The starting design is an antibody Fv modelled against RelF, an antitoxin from Mycobacterium tuberculosis.

Target: MRILPISTIKGKLNEFVDAVSSTQDQITITKNGAPAAVLVGADEWESLQETLYWLAQPGIRESIAEADADIASGRTYGEDEIRAEFGVPRRPH

Starting design: VH: QITLKESGPTLVKPTQTLTLTCTFSGFALTASYDFISWIRQPPGKALEWLASIDGNDKKVYNPSLKSRLTVTKDTSKNQVVLTMTNMDPVDTATYYCARLYAMLLGYWGQGTLVTVSS VL: DIQMTQSPSSLSTSVGDRVTITCRASQDISIALAWYQQKPGKAPKLLIYDASSLYSGVASRFSGSGSGTDFTFTISSLQPEDVATYFCQQTLDLVLTFGQGTKLEIK

Structure prediction before any mutation:
């Protein structure tokens, strides 16, 4: 993680975009001595959005606990049934 | 209000290990642009940075002292601990903890003088 | 490491005079430079950030300028309470480095 004033970023934007795209590092951009924005690679951003979308799905932990209990009692569900019930996308667009 | 305070021994013998605690309040150490930094100053001399730790447990050390330094935190107590091994009389200094926020040292503790002497 | 070289190391001047202190970085740091004031027995106080921006609550007689490697700190009219040591700090790299300080006294 690098922390840089916006004036520093302006003059070398191509370089910093290349750096975050290739290294998965992030740059915190400051304005007036305060954190204002984060520059992050597009692939890393999409990965984070997929993870947040998955974790934000209602009842995901409870449904996993029910599936574990069903397995212990002799009831089973396929992985496809669990995925279909939650409708969890891999990458929202 | 933001406050920081250093605590630990004021007298240490050569070869001993120094352990200092920074207790802070008025903010939580949670962001990647928010660090507690340890800085020392020998009497009448320049500031020398030692180590920093952020809210994500990222640690940065002065390369010339790295083999002697360990910085850790206890987020539940709002404390950061510095350990410096093999103390020598040249390490006699005032030791500060300070908040490094967006690369700026806006808040400092009062400092604690550590004397290293036989 | 980014080395910071500060001059002069000490300065003695009169109330009302203009004071100028310089700081040089060993490499291009853009505007990533801060200035601090330290009075005897006290922790440093942040005055200037981003080379020229005044920190909150700081008197307007303090100013800074420069970019790249050469930076200047100015007190437009020295006051008795400005007796202190002044430091620069590069704010580009997490390996923090400071100028050696300029001790300012009144004749």
């Amino acid at each position: 993680m690098r922390i840089l004033p916006i004036s520093t970023i302006k003059g070398k934007l191509n370089e910093f975009v290349d750096a975050v795209s290739s290294t998965q590092d992030q740059i915190t951009i400051t304005k007036n001595g305060a954190p204002a924005a984060v520059l992050v690679g597009a692939d890393e951003w999409e990965s984070l959005q997929e993870t947040l979308y998955w974790l934000a799905q209602p009842g995901i932990r409870e449904s996993i606990a029910e599936a574990d209990a069903d397995i212990a009692s002799g009831r089973t569900y396929g992985e496809d049934e669990i995925r279909a019930e939650f409708g969890v996308p891999r990458r929202p667009h | 209000q933001i406050t920081l305070k250093e605590s630990g021994p004021t007298l240490v013998k050569p070869t001993q290990t120094l352990t200092l605690t920074c207790t802070f309040s008025g903010f939580a150490l949670t962001a990647s642009y928010d660090f507690i930094s340890w800085i020392r100053q020998p009497p009448g001399k320049a500031l020398e940075w030692l180590a920093s730790i952020d809210g994500n447990d990222k640690k940065v050390y002065n390369p010339s002292l790295k083999s002697r330094l360990t910085v850790t935190k206890d987020t539940s107590k709002n404390q950061v601990v510095l350990t410096m091994t093999n103390m020598d009389p040249v390490d006699t200094a005032t030791y500060y903890c300070a908040r490094l926020y967006a690369m700026l040292l806006g808040y400092w503790g009062q400092g604690t003088l550590v004397t290293v002497s036989s | 490491d980014i080395q910071m070289t500060q001059s002069p190391s000490s300065l003695s001047t009169s109330v009302g005079d203009r004071v100028t202190i310089t700081c040089r970085a060993s490499q291009d740091i853009s505007i990533a430079l801060a200035w601090y004031q330290q009075k005897p027995g006290k922790a440093p106080k942040l005055l200037i950030y981003d080379a020229s921006s005044l920190y909150s609550g700081v008197a307007s007689r303090f100013s800074g300028s420069g970019s790249g490697t050469d930076f200047t700190f100015t007190i437009s009219s020295l006051q008795p309470e400005d007796v202190a040591t002044y430091f620069c700090q590069q704010t580009l790299d997490l390996v923090l480095t400071f100028g050696q300080g300029t001790k300012l006294e009144i004749k």

HC and LC mark the antibody's heavy and light chains, each numbered sequentially, and unprefixed residues belong to RelF. Every structure and binding effect here is computed, and none is measured.

HC Y33, HC Y101 and HC A102 gather around RelF's P35, while HC Y33 and HC M103 meet I3. LC I31 and LC D50 rest against P5, and LC L92 against L4. Beyond these strand residues, LC S30 hydrogen-bonds to T8 in a helix, and LC Y49 lies along the N32–G33 loop.

## HC 33

Q: What does HC Y33->W do in CDR-H1?

A: Predicted binding is improved. Tryptophan keeps the tyrosine's contacts with I3 and P35 and also reaches T28, so its larger ring probably covers this strand surface more fully. The mutant becomes the current lead.

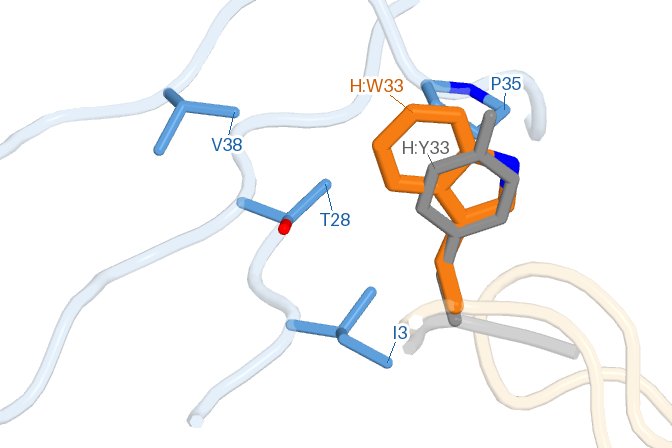
HC Y33->W near I3, T28, P35 and V38, with the old side chain gray, the new one orange and RelF residues blue. These views use one predicted model apiece and draw its polar contacts as dashes; the text goes by what most predictions agree on, which may be fewer bonds.

## LC 28, 30 and 31

Q: How does LC D28->Y + LC S30->T + LC I31->L fare?

A: It comes out far behind in the prediction. In the current lead, LC D28 forms a salt bridge with K12, LC S30 bonds to T8 and LC I31 contacts P5. Tyrosine cannot supply that bridge's charge, but the mutant has no reliable placement, and no single mutation can be blamed.

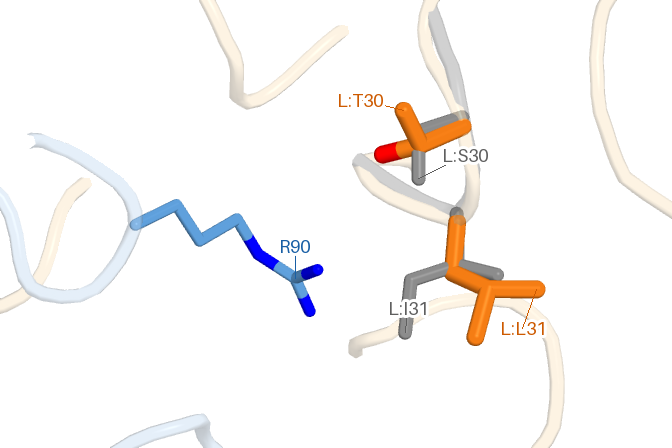
LC I31->L + LC S30->T with RelF's R90, the old binder overlaid on the new pose.

## LC 31, 49 and 50

Q: What about LC I31->Q + LC Y49->Q + LC D50->G?

A: Predicted binding is much weaker. The mutations replace two side chains that meet P5 and the ring lying against N32 and G33. Losing that packing is a plausible cause, though the new pose is too uncertain to interpret.

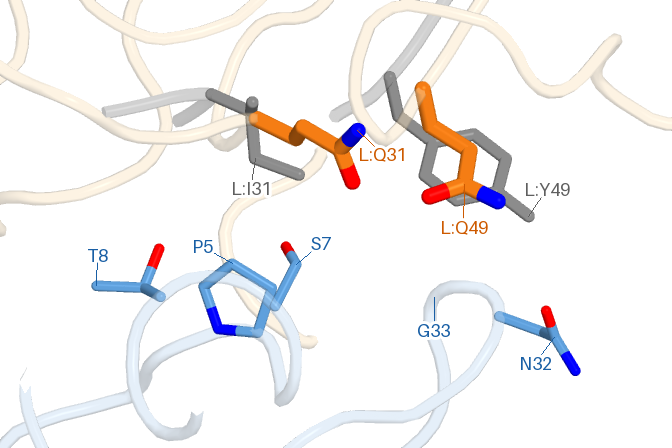
LC I31->Q + LC Y49->Q with RelF's P5, S7, T8, N32 and G33.

## HC 33 with LC 30 and 94

Q: Where does HC W33->M + LC S30->H + LC L94->F land?

A: Far behind the current lead in the prediction. Beforehand, HC W33 covers I3, T28 and P35, LC S30 bonds to T8, and LC L94 grazes M1. Removing the broad ring may hurt, but the mutant's contacts cannot be trusted and the three effects cannot be separated.

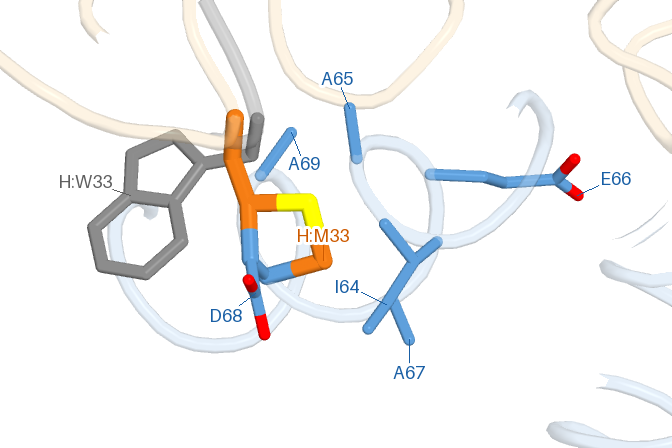
HC W33->M with RelF's I64 through A69, the old binder overlaid on the new pose.

## LC 30

Q: What happens with LC S30->D?

A: Predicted binding is stronger, making this the current lead. Like serine, aspartate touches T8 and hydrogen-bonds to it, so the contacts alone do not explain the gain. Its carboxylate may be a better hydrogen-bond acceptor.

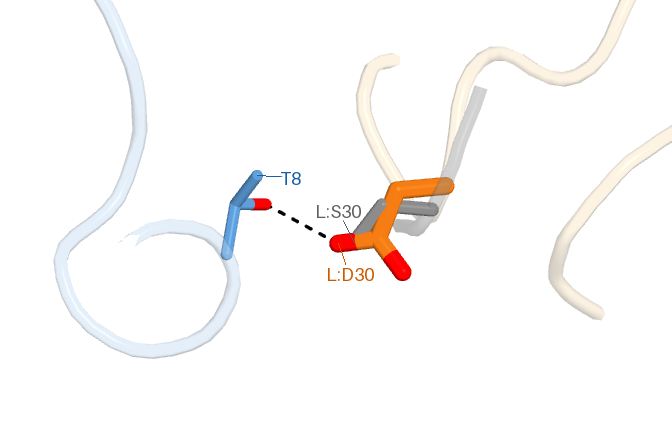
LC S30->D beside RelF's T8.

## HC 106

Q: How does HC G106->R play out in CDR-H3?

A: Predicted binding is essentially unchanged, and the current lead stays. Glycine has no lasting contact, whereas arginine hydrogen-bonds to the backbone of G33. The cost of ordering a long, flexible side chain may offset that bond.

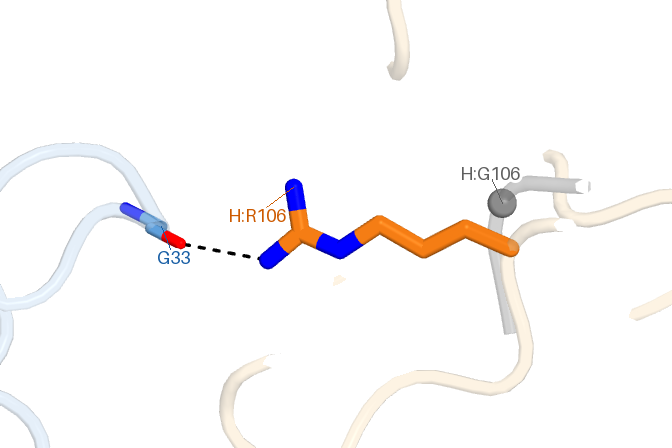
HC G106->R beside RelF's G33.

## HC 105 and 106 with LC 51

Q: And HC L105->F + HC G106->R + LC A51->S?

A: It comes out about level in the prediction and is not kept. Arginine again finds the G33 backbone, while HC 105 and LC 51 make no steady contact with RelF before or after.

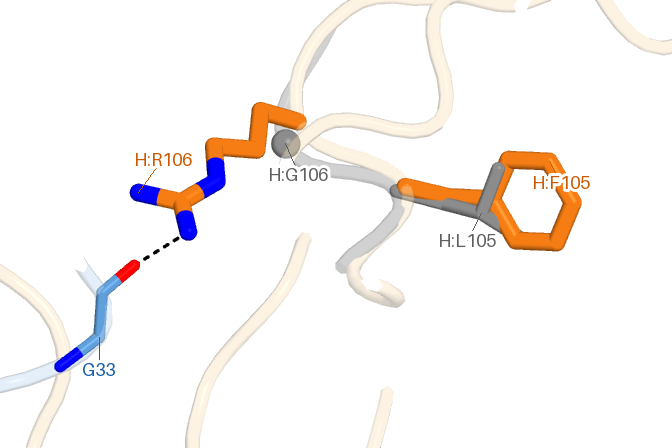
HC G106->R + HC L105->F with RelF's G33.

## HC 105

Q: What does HC L105->F do alone?

A: It leaves predicted binding about the same. Neither leucine nor phenylalanine engages RelF consistently, which probably explains the indifference. Elsewhere, LC L92 picks up contact with L4, but the current lead stands.

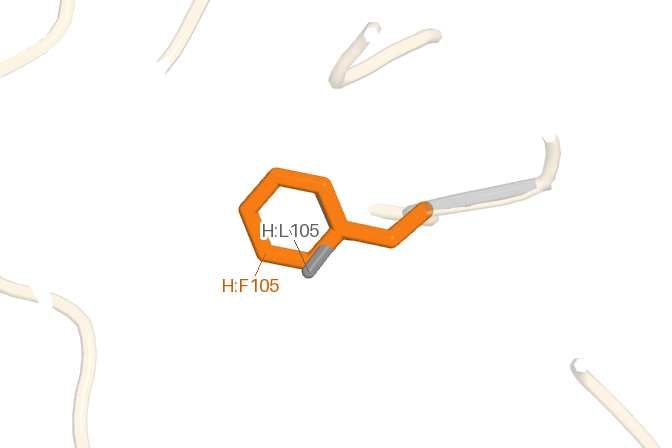
HC L105->F, with no RelF residue close enough to draw.

## HC 33 again

Q: What follows from the reversion HC W33->Y?

A: Predicted binding is reduced. In the current lead, tryptophan lies against T28 and P35, while tyrosine retains only P35. The swap has now favored tryptophan in both directions, each time alongside contact with T28.

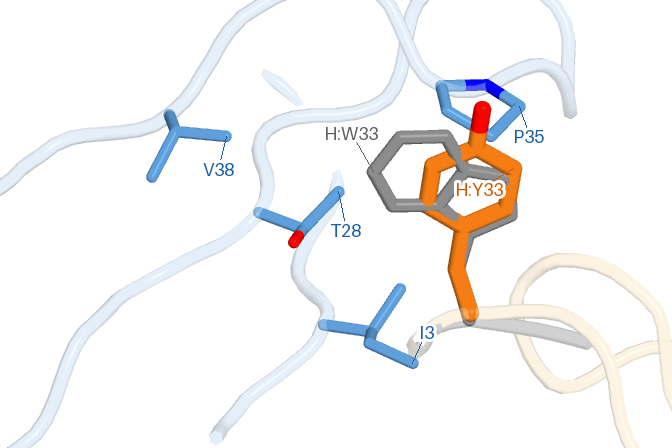
HC W33->Y with RelF's I3, T28, P35 and V38.

## HC 101 with LC 51 and 53

Q: How does HC Y101->F + LC A51->S + LC S53->N compare?

A: It falls behind in the prediction. Either ring at HC 101 meets P35, neither LC position has a steady contact before or after, and LC L92 gains one with L4. These contacts do not account for the loss.

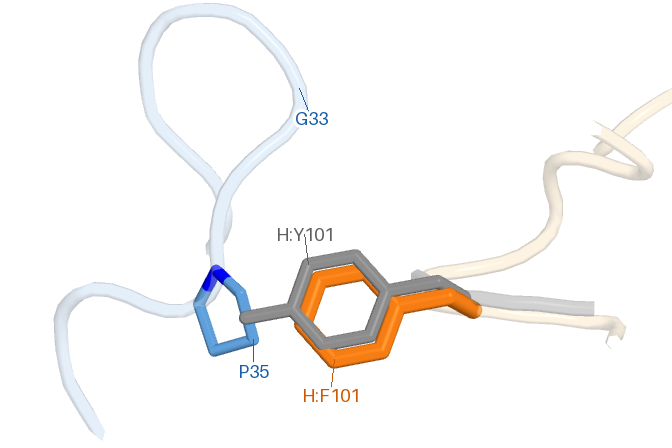
HC Y101->F with RelF's G33 and P35.

## LC 49

Q: What is the effect of LC Y49->N in the framework?

A: Predicted binding is weaker. Tyrosine lies against N32 and G33 and hydrogen-bonds to the N32 backbone, while asparagine only skims the pair. It is probably too short to do the same job, and a new contact between HC L104 and G33 does not make up the difference.

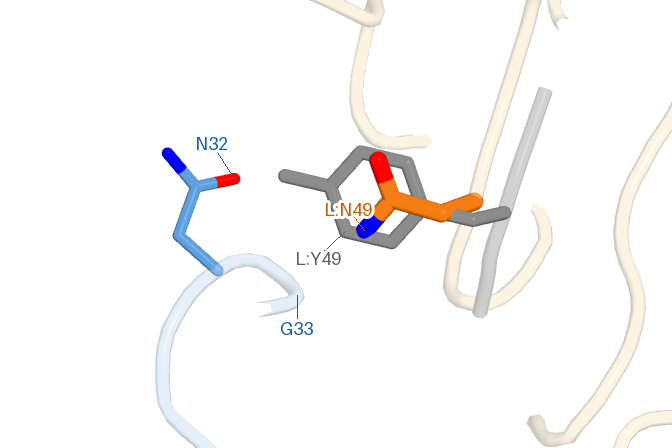
LC Y49->N beside RelF's N32 and G33.

## HC 58

Q: What does HC K58->I do in CDR-H2?

A: The prediction is about even, so lysine stays. It only brushes M1, and isoleucine makes no lasting contact, suggesting little is at stake here in the current lead.

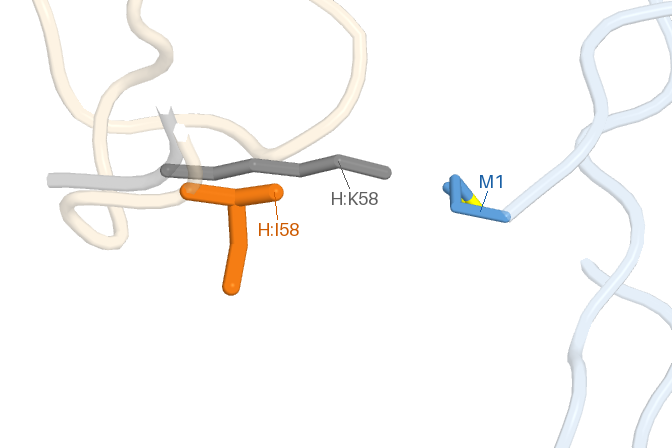
HC K58->I with RelF's M1.

## HC 102 with LC 49 and 91

Q: How does HC A102->H + LC Y49->H + LC T91->Y fare?

A: Predicted binding is sharply reduced. In the current lead, HC A102 sits against P35, LC Y49 holds the N32 loop, and LC T91 lightly touches I3. Crowding by larger residues or loss of the tyrosine could be responsible, but no dependable pose emerges to settle it.

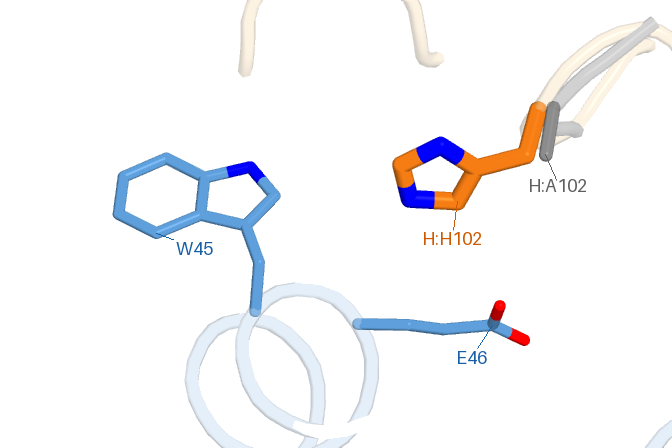
HC A102->H with RelF's W45 and E46, the old binder overlaid on the new pose.

## HC 32

Q: What happens with HC S32->P?

A: Predicted binding hardly moves, and the mutation is not kept. Serine grazes M1 and I3, whereas proline settles against M1, and HC N56 gains contact with E85. Added contact need not improve a prediction.

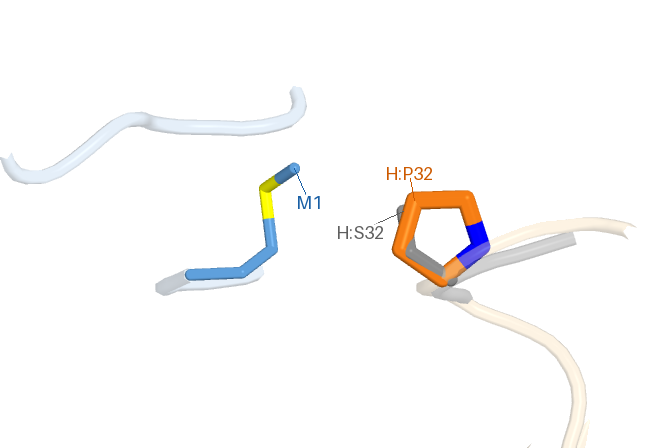
HC S32->P beside RelF's M1.

## HC 101

Q: What does HC Y101->F do by itself?

A: It comes out behind in the prediction. The ring still meets P35, and LC L92 gains contact with L4. The missing hydroxyl appears to matter, although the contacts do not show why.

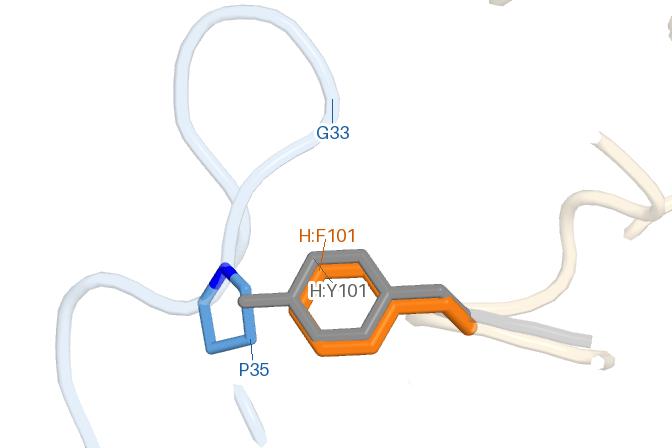
HC Y101->F near RelF's G33 and P35.

## HC 101 again

Q: And HC Y101->W?

A: Predicted binding is roughly unchanged, so tyrosine stays. Tryptophan keeps the P35 contact and adds A34. Both it and tyrosine are larger than phenylalanine and carry a polar group, and either feature might explain why they suit this spot.

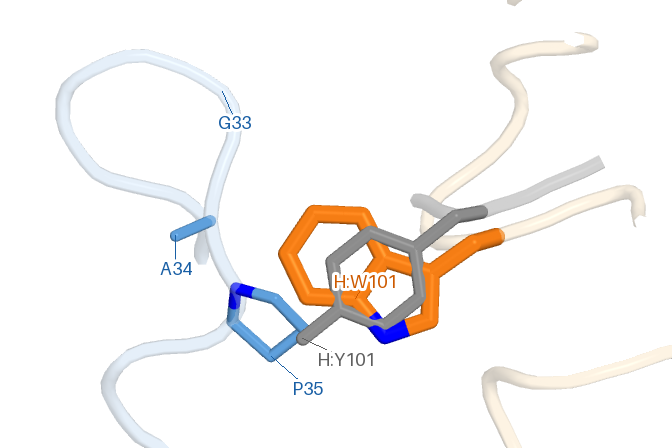
HC Y101->W with RelF's G33, A34 and P35.

## HC 28, 54 and 106

Q: Where does HC A28->S + HC D54->N + HC G106->R land?

A: It comes out ahead in the prediction and becomes the current lead. None of the three old residues contacts RelF steadily. Now HC R106 bonds to the G33 backbone and HC N54 brushes M1, while HC S28 remains uninvolved. HC K58 and LC L94 also close in on M1. Since the arginine alone is neutral, a snugger fit around M1 may contribute, but the credit belongs to the combination.

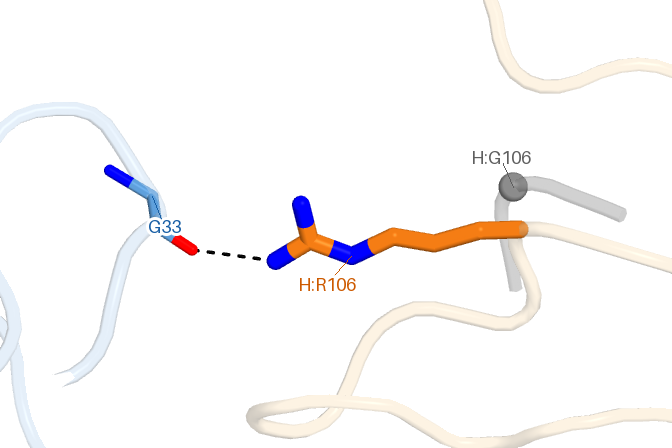
HC G106->R near RelF's G33.

## The resulting design

The best design carries HC A28->S + HC Y33->W + HC D54->N + HC G106->R + LC S30->D. It is far ahead of the start in the prediction, with moderate confidence in its modelled interface.

Final design: VH: QITLKESGPTLVKPTQTLTLTCTFSGFSLTASWDFISWIRQPPGKALEWLASINGNDKKVYNPSLKSRLTVTKDTSKNQVVLTMTNMDPVDTATYYCARLYAMLLRYWGQGTLVTVSS VL: DIQMTQSPSSLSTSVGDRVTITCRASQDIDIALAWYQQKPGKAPKLLIYDASSLYSGVASRFSGSGSGTDFTFTISSLQPEDVATYFCQQTLDLVLTFGQGTKLEIK

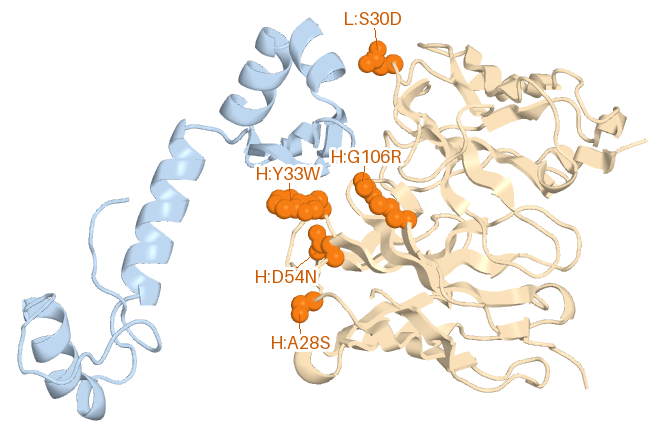
The whole final complex, with RelF pale blue, the antibody pale orange and side chains that differ from the start as orange spheres.

## What RelF wants

The predictions favor broad aromatic side chains around P35: tryptophan at HC 33, which also covers I3 and T28, and tyrosine or tryptophan at HC 101. They prefer aspartate over serine at LC 30, facing T8, and tyrosine at LC 49 to reach the N32 backbone. Arginine at HC 106 bonds to G33 but comes out ahead only alongside HC S28 and HC N54.

The remaining interface pairs HC A102 with P35, HC M103 with I3, and LC I31 and LC D50 with P5, while HC F35, HC K58 and LC L94 surround M1. The best side chains at these positions remain unsettled.

The predictions argue against shrinking HC 33 or LC 49, and against phenylalanine at HC 101. They also discourage replacing several contacting residues at once, since every such mutant has much weaker predicted binding.